# Editing a nanobody against dihydroneopterin aldolase

The target is dihydroneopterin aldolase, a folate-pathway enzyme, from Sphingomonas sanxanigenens. The site spans a helical face and the neighboring strands and loops, out to the end of the chain shown.

Target sequence: MAAAPGRMLLFVRGLEVAASVGIYPDERRARQTLLVDAELEVDPPRADTIGETVDYDLVPRTVERLLAAQHYDLVEIIAMTLADALLEDRRVHRVRVCLTKPGAMPGDAVAGAVWRAGRE

Starting nanobody: QVQLVESGGGLVQAGASLRLSCAASGSIYEGPGSRFGWYRQAPGKQRELVAAIYSVVPFTNYADSVKGRFTISRDRAKNMVYLQMNSLKPEDTAVYYCNFRLTTSSSIYESWGQGTQVTVSS

Predicted starting complex, target first:
């Protein structure tokens, strides 16, 4: 009996999106760049066909719909909701979402949030 | 624990509309990581997501096959989740299940209703 196949990590890195985010009044009036990284732990494909893979184009489509819905005070809420939406495909077992606000800190420092969700 | 009871299924003709209801009760967490959804399962097929509505944002997610025809909504005061199904087609025939999901950093907790049959005749 063959052993069960392992898990595949699919990823999107360095996706730039325009976000209405932050607690300060000027942040509500203008969008700012948000960097999105996402990793999806999925079942490996069983055949060399497009229907056997999770569509990672889902990441940019989902985040753009999410950001269009409202202003967000916290990047953490964006990260958690994006992760929830990506878990709707039942072939996705775990996600890791990293959101970075460039220029949120003095100098070259950056700030952001990482959210991990799903099954161990 | 969350309990879910669906209602509103039935037999309708193609092109008709139907509204499914899901009564939710118990210890319902209303925050990040929680959401309600509708799934369906036709005979011989896998259960598939139809629509999801998320707790902290005005965001909904739909299967491509139902976009523009189905609408998920929530009445928090009555603890109800609805699925408005318009322009029904025979391929929408399935058992429809209400689902609550809470996702944490290490686990997924789900609760399912018993299902309600929707049959669309041509």

All structures and binding outcomes here are computed, and none has been tested experimentally. Numbering is sequential along each chain and follows no antibody scheme. Each mutant is made from, and compared with, the best design so far, called the template. Edits always refer to the binder.

## S55L

Ser55, in CDR2, has no steady target contact. The S55L variant's affinity is estimated to be far lower than the template's. Leu55 cannot be placed reliably, and no lost contact explains the result. Leucine may disturb the loop's shape.

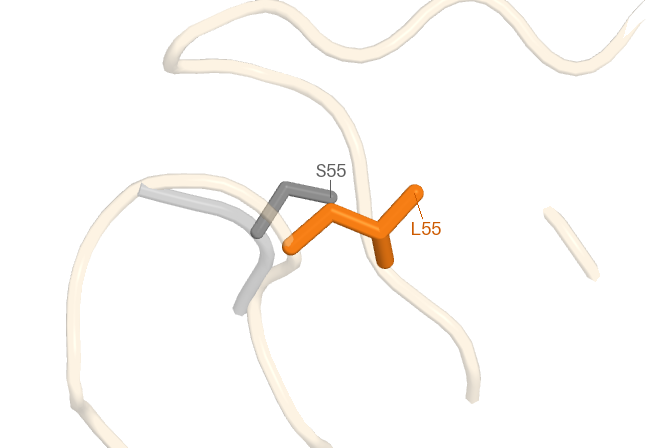
S55L overlaid on the template's pose, with the old side chain gray, the new one orange, and no target residue (blue in the close-ups) near enough to draw. Throughout, dashed lines are the polar contacts of just the one model drawn; the discussion ignores those that don't recur across predictions.

## G33L/V57I

The backbone of Gly33, in CDR1, hydrogen-bonds to target Asp84, while Val57, in CDR2, rests against target Tyr72 and Thr81. In this mutant, predicted binding is diminished. Its pose is uncertain. Both edits add bulk, so either might crowd the interface.

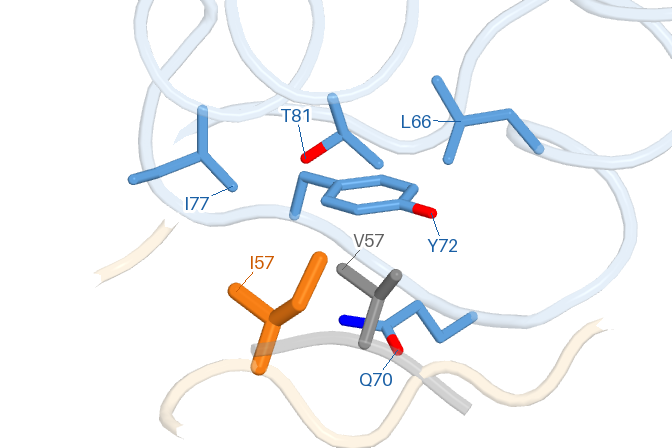
V57I with target Leu66, Gln70, Tyr72, Ile77 and Thr81.

## R35Y/S106Y

Arg35, in CDR1, forms a salt bridge with target Glu88. Ser106, in CDR3, touches target Glu120 and pairs with its backbone. R35Y/S106Y presumably makes the binder far inferior to the template. No dependable pose emerges. Tyrosine cannot replace arginine's charge, a plausible cost, although the ring at 106 could also contribute.

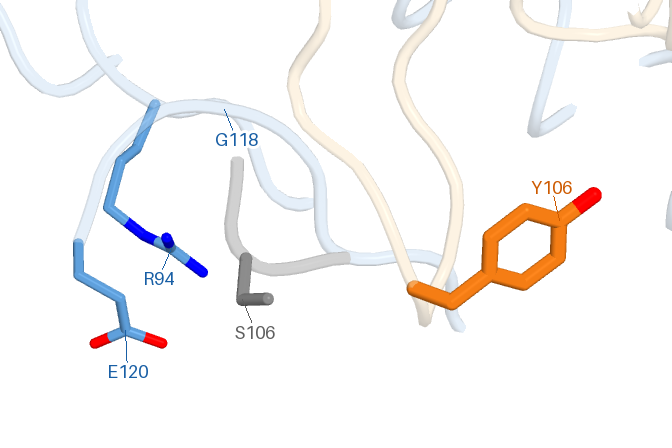
S106Y overlaid on the template's pose, with target Arg94, Gly118 and Glu120.

## V57I

Here only Val57, the contact for target Tyr72 and Thr81, changes. The prediction for V57I: a worse binder. Its contacts remain unresolved, but the drop suggests a snug fit with little room for another methylene group. This edit could account for the G33L/V57I result, leaving the effect of G33L unknown.

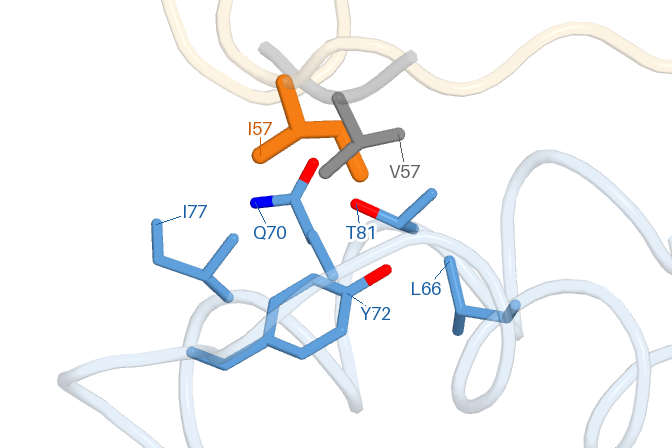
V57I with target Leu66, Gln70, Tyr72, Ile77 and Thr81.

## R101Y/S105A

In CDR3, Arg101 forms a salt bridge with target Glu88, touches Leu87 and hydrogen-bonds to the backbones of Asp84 and Leu87. The binder's Ser105 backbone bonds to target Arg94. Relative to the template, modelled binding deteriorates sharply. The mutant has no trustworthy placement. Alanine can keep a backbone bond, so the lost arginine is the likelier cause, though neither edit is tested alone.

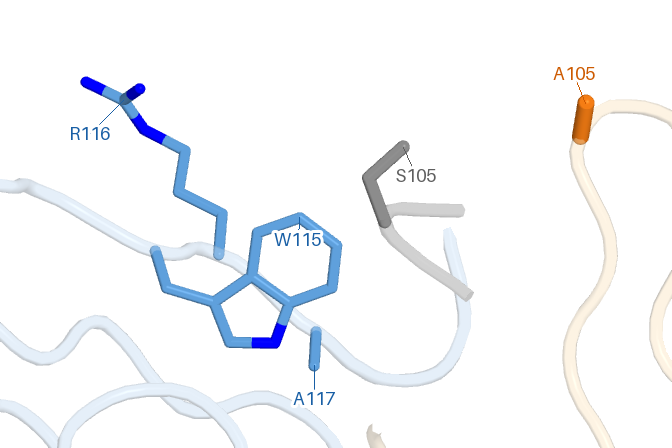
S105A overlaid on the template's pose, with target Trp115, Arg116 and Ala117.

## Y54L

Tyr54, in CDR2, lies against target Asp84 and Ala85 and hydrogen-bonds to Glu88. The Y54L variant is predicted to bind much worse. Leucine's position is unclear, but it offers neither a flat ring nor a hydroxyl, and this polar stretch of helix probably favors both.

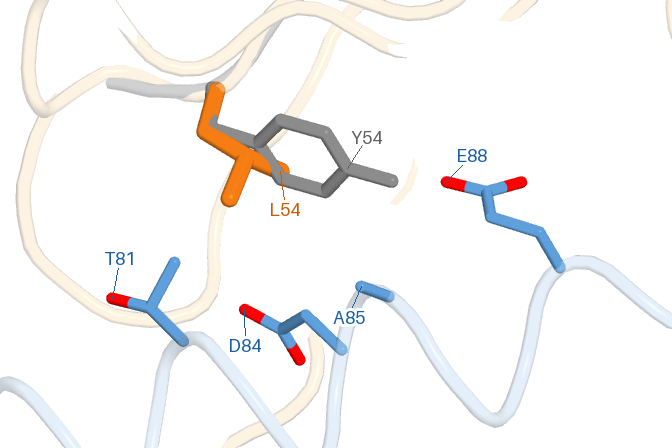
Y54L overlaid on the template's pose, with target Thr81, Asp84, Ala85 and Glu88.

## R101I/I108Q

Arg101 again gives up its bridge to target Glu88, while Ile108, in CDR3, normally leans on target Gly118 and Arg119. This variant's estimated affinity falls far below the template's. No clear binding geometry results. A second uncharged replacement at 101 strengthens the case for a positive charge there, but making position 108 polar may also hurt.

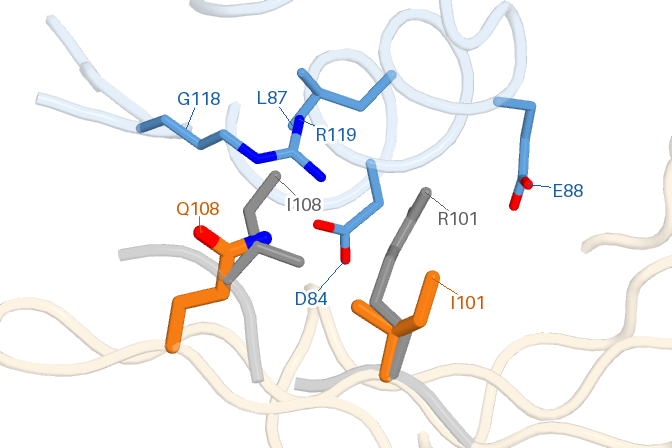
R101I/I108Q overlaid on the template's pose, with target Asp84, Leu87, Glu88, Gly118 and Arg119.

## T103A

Thr103, in CDR3, sits against target Leu87. With T103A, computed binding is reduced. The pose is poorly defined. Alanine lacks threonine's branching methyl and hydroxyl, so it may leave a gap beside the target's helix.

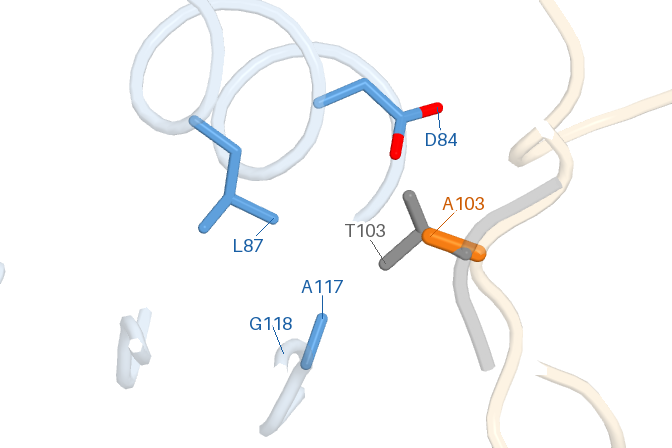
T103A overlaid on the template's pose, with target Asp84, Leu87, Ala117 and Gly118.

## S107R

Ser107, in CDR3, makes a backbone-to-backbone hydrogen bond with target Gly118. S107R is expected to leave the binder inferior to the template. Its placement is doubtful, and since arginine could make the same bond, the contacts do not explain the decline.

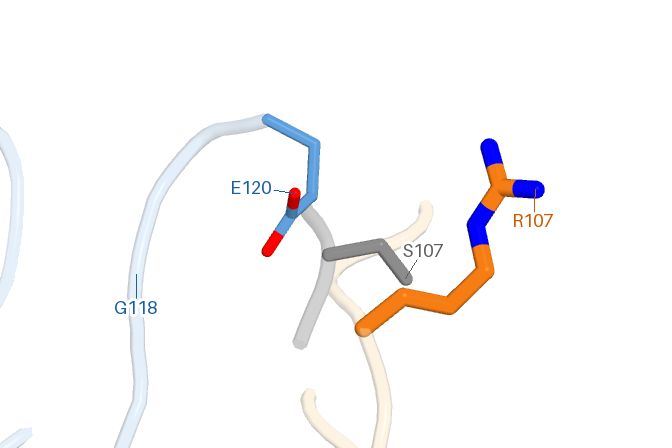
S107R with target Gly118 and Glu120.

## N61V/T104K

Asn61, in CDR2, only grazes target Arg65, Ala85 and Glu88. Thr104, in CDR3, pairs with the backbone of target Gly118. The prediction for N61V/T104K: a better binder, which becomes the template.

Val61 just brushes target Arg65, and Lys104 keeps the backbone bond. Elsewhere, binder Arg101 gains a salt bridge with target Asp84, while binder Tyr54 loses contact with Ala85. Neither new side chain makes a substantial contact, so the benefit may be indirect, and it cannot be assigned to one edit.

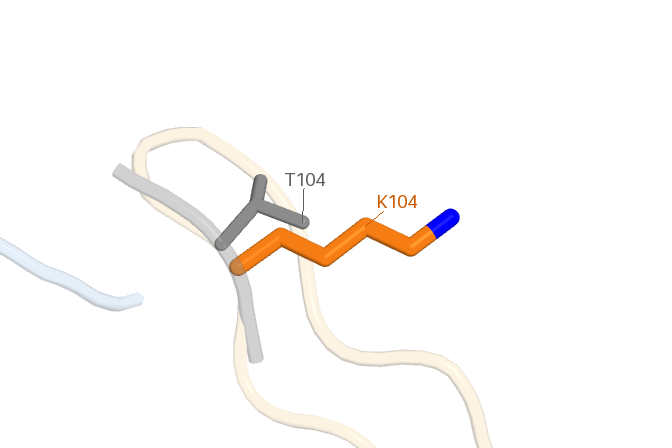
T104K, with no target residue near enough to draw.

## S106E

In the new template, Ser106 rests against target Glu120. With S106E, modelled binding improves, and the edit is carried forward.

Glu106 only skims target Gly118, Arg119 and Glu120. Binder Val57 gains contact with target Thr81, and binder Phe59 with Ala85. Hydrogen bonds from binder Tyr39 to target Glu88 and from the binder's Ser105 backbone to target Arg94 disappear. These shifts give no clear explanation, though a negative charge may suit the nearby target Arg94 and Arg119.

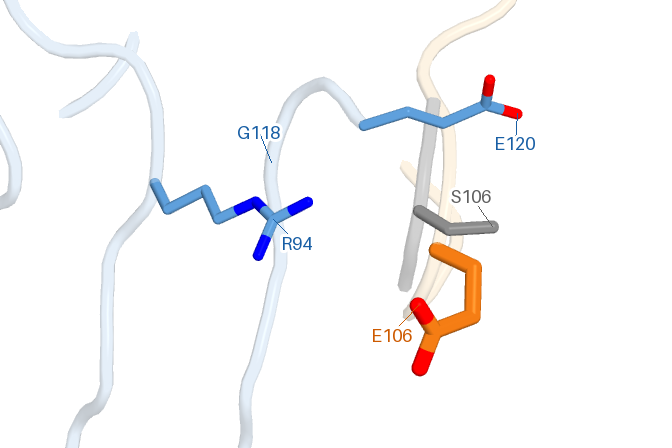
S106E with target Arg94, Gly118 and Glu120.

## V57Y/E106N

Val57 touches target Tyr72 and Thr81, while Glu106 lightly meets target residues 118 to 120. The V57Y/E106N variant is predicted to bind much worse. Neither new residue can be located with confidence. Tyrosine may overfill a space that seems tight even for isoleucine, and asparagine removes the charge just introduced.

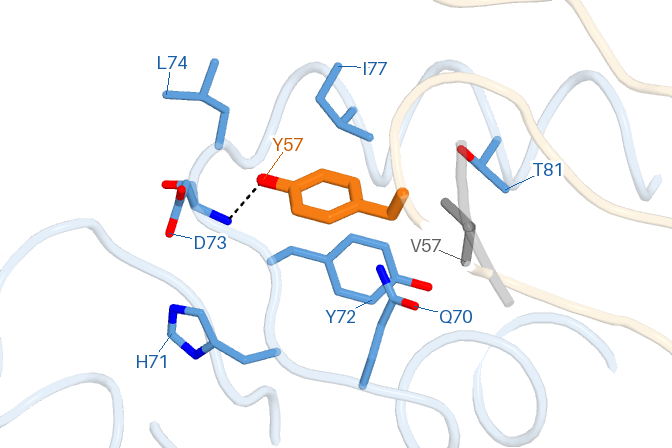
V57Y with target Gln70, Tyr72, Ile77, Thr81 and neighboring residues.

## Y54L/E110D

Tyr54 now contacts target Thr81 and Asp84 and hydrogen-bonds to Glu88. Glu110, in CDR3, forms salt bridges with target Arg90 and Arg119. The variant's affinity is estimated to be far below the template's. Its pose is unreliable. Y54L alone caused a large predicted loss earlier, so this mutant says little about whether the shorter aspartate can reach the arginines.

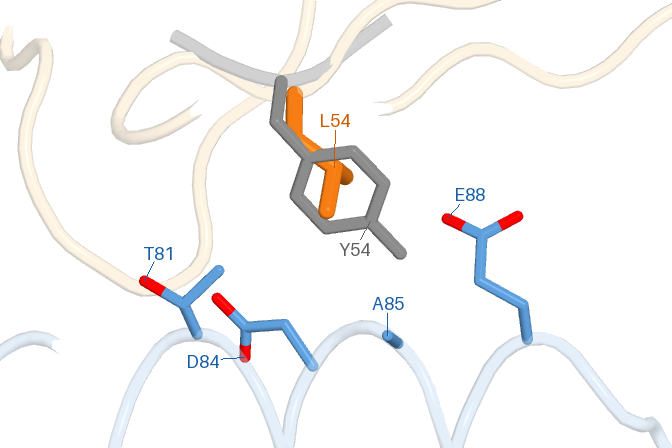
Y54L with target Thr81, Asp84, Ala85 and Glu88.

## F59V/T103L

Phe59, in CDR2, covers target Arg65, Leu66 and Ala85, while Thr103 now hydrogen-bonds to target Asp84. Predicted binding is greatly diminished in this mutant. The new contacts cannot be established. Valine offers less surface than phenylalanine, and leucine lacks threonine's hydroxyl, so either edit could be responsible.

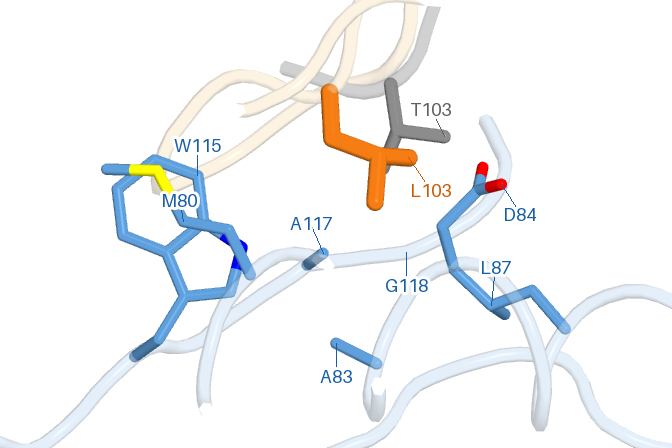
T103L with target Met80, Asp84, Leu87, Trp115 and neighboring residues.

## G33A/R35K

Gly33 now makes only glancing contact with target Asp84, and Arg35 bridges to target Glu88. G33A/R35K is expected to make the binder superior to the template, and both edits are kept.

Ala33 meets target Met80, and Lys35 forms salt bridges with both Asp84 and Glu88. The binder's Pro32 backbone gains a hydrogen bond to target Thr81, and binder Tyr39 regains its bond to Glu88. Binder Tyr54 switches its hydrogen bond from Glu88 to Asp84, while binder Phe59 loses contact with Ala85. A small nonpolar contact and a better-placed charge may both help, but their shares are unknown.

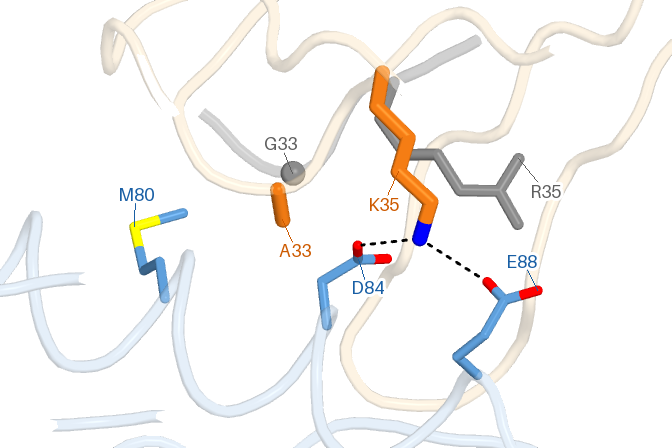
G33A/R35K with target Met80, Asp84 and Glu88.

## The resulting design

The best design overall is G33A/R35K/N61V/T104K/S106E. It is predicted to bind far better than the starting nanobody, with a confidently modelled interface. In this model, binder Glu106 forms a salt bridge with target Arg94, consistent with a benefit from its charge.

Final sequence: QVQLVESGGGLVQAGASLRLSCAASGSIYEGPASKFGWYRQAPGKQRELVAAIYSVVPFTVYADSVKGRFTISRDRAKNMVYLQMNSLKPEDTAVYYCNFRLTKSESIYESWGQGTQVTVSS

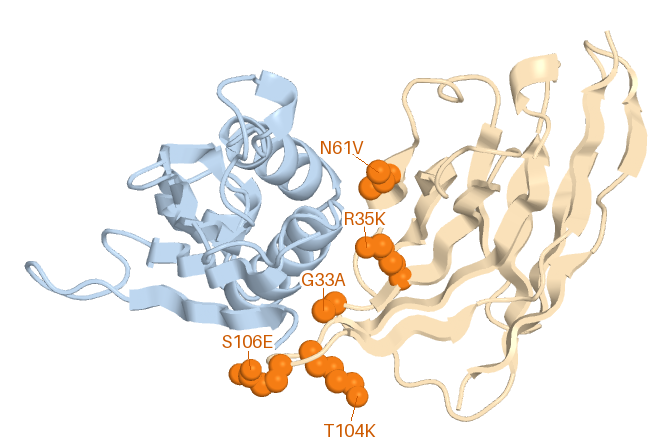
The whole final complex, with the target pale blue, the binder pale orange and side chains that differ from the start as orange spheres.

## What this target wants from a binder

The predictions favor positive charges at binder positions 35 and 101, facing the acidic patch of target Asp84 and Glu88. Hydrogen-bonding side chains at Tyr39, Tyr54 and Thr103 complete this center. Around it, the models favor compact nonpolar residues, Ala33 against target Met80 and Val57 against Tyr72 and Thr81, with Phe59 covering Arg65 and Leu66.

In CDR3, the favored design pairs the backbones of residues 104, 106 and 107 with target Gly118 and Glu120, and lays Ile108 against Gly118 and Arg119. Glutamates at 106 and 110 complement target Arg94 and Arg90.

Single edits argue against leucine at 54 or 55, extra bulk at 57, alanine at 103 and arginine at 107. Removing the charge at 35 or 101, or shrinking Phe59, also looks unfavorable, although that evidence comes only from paired edits.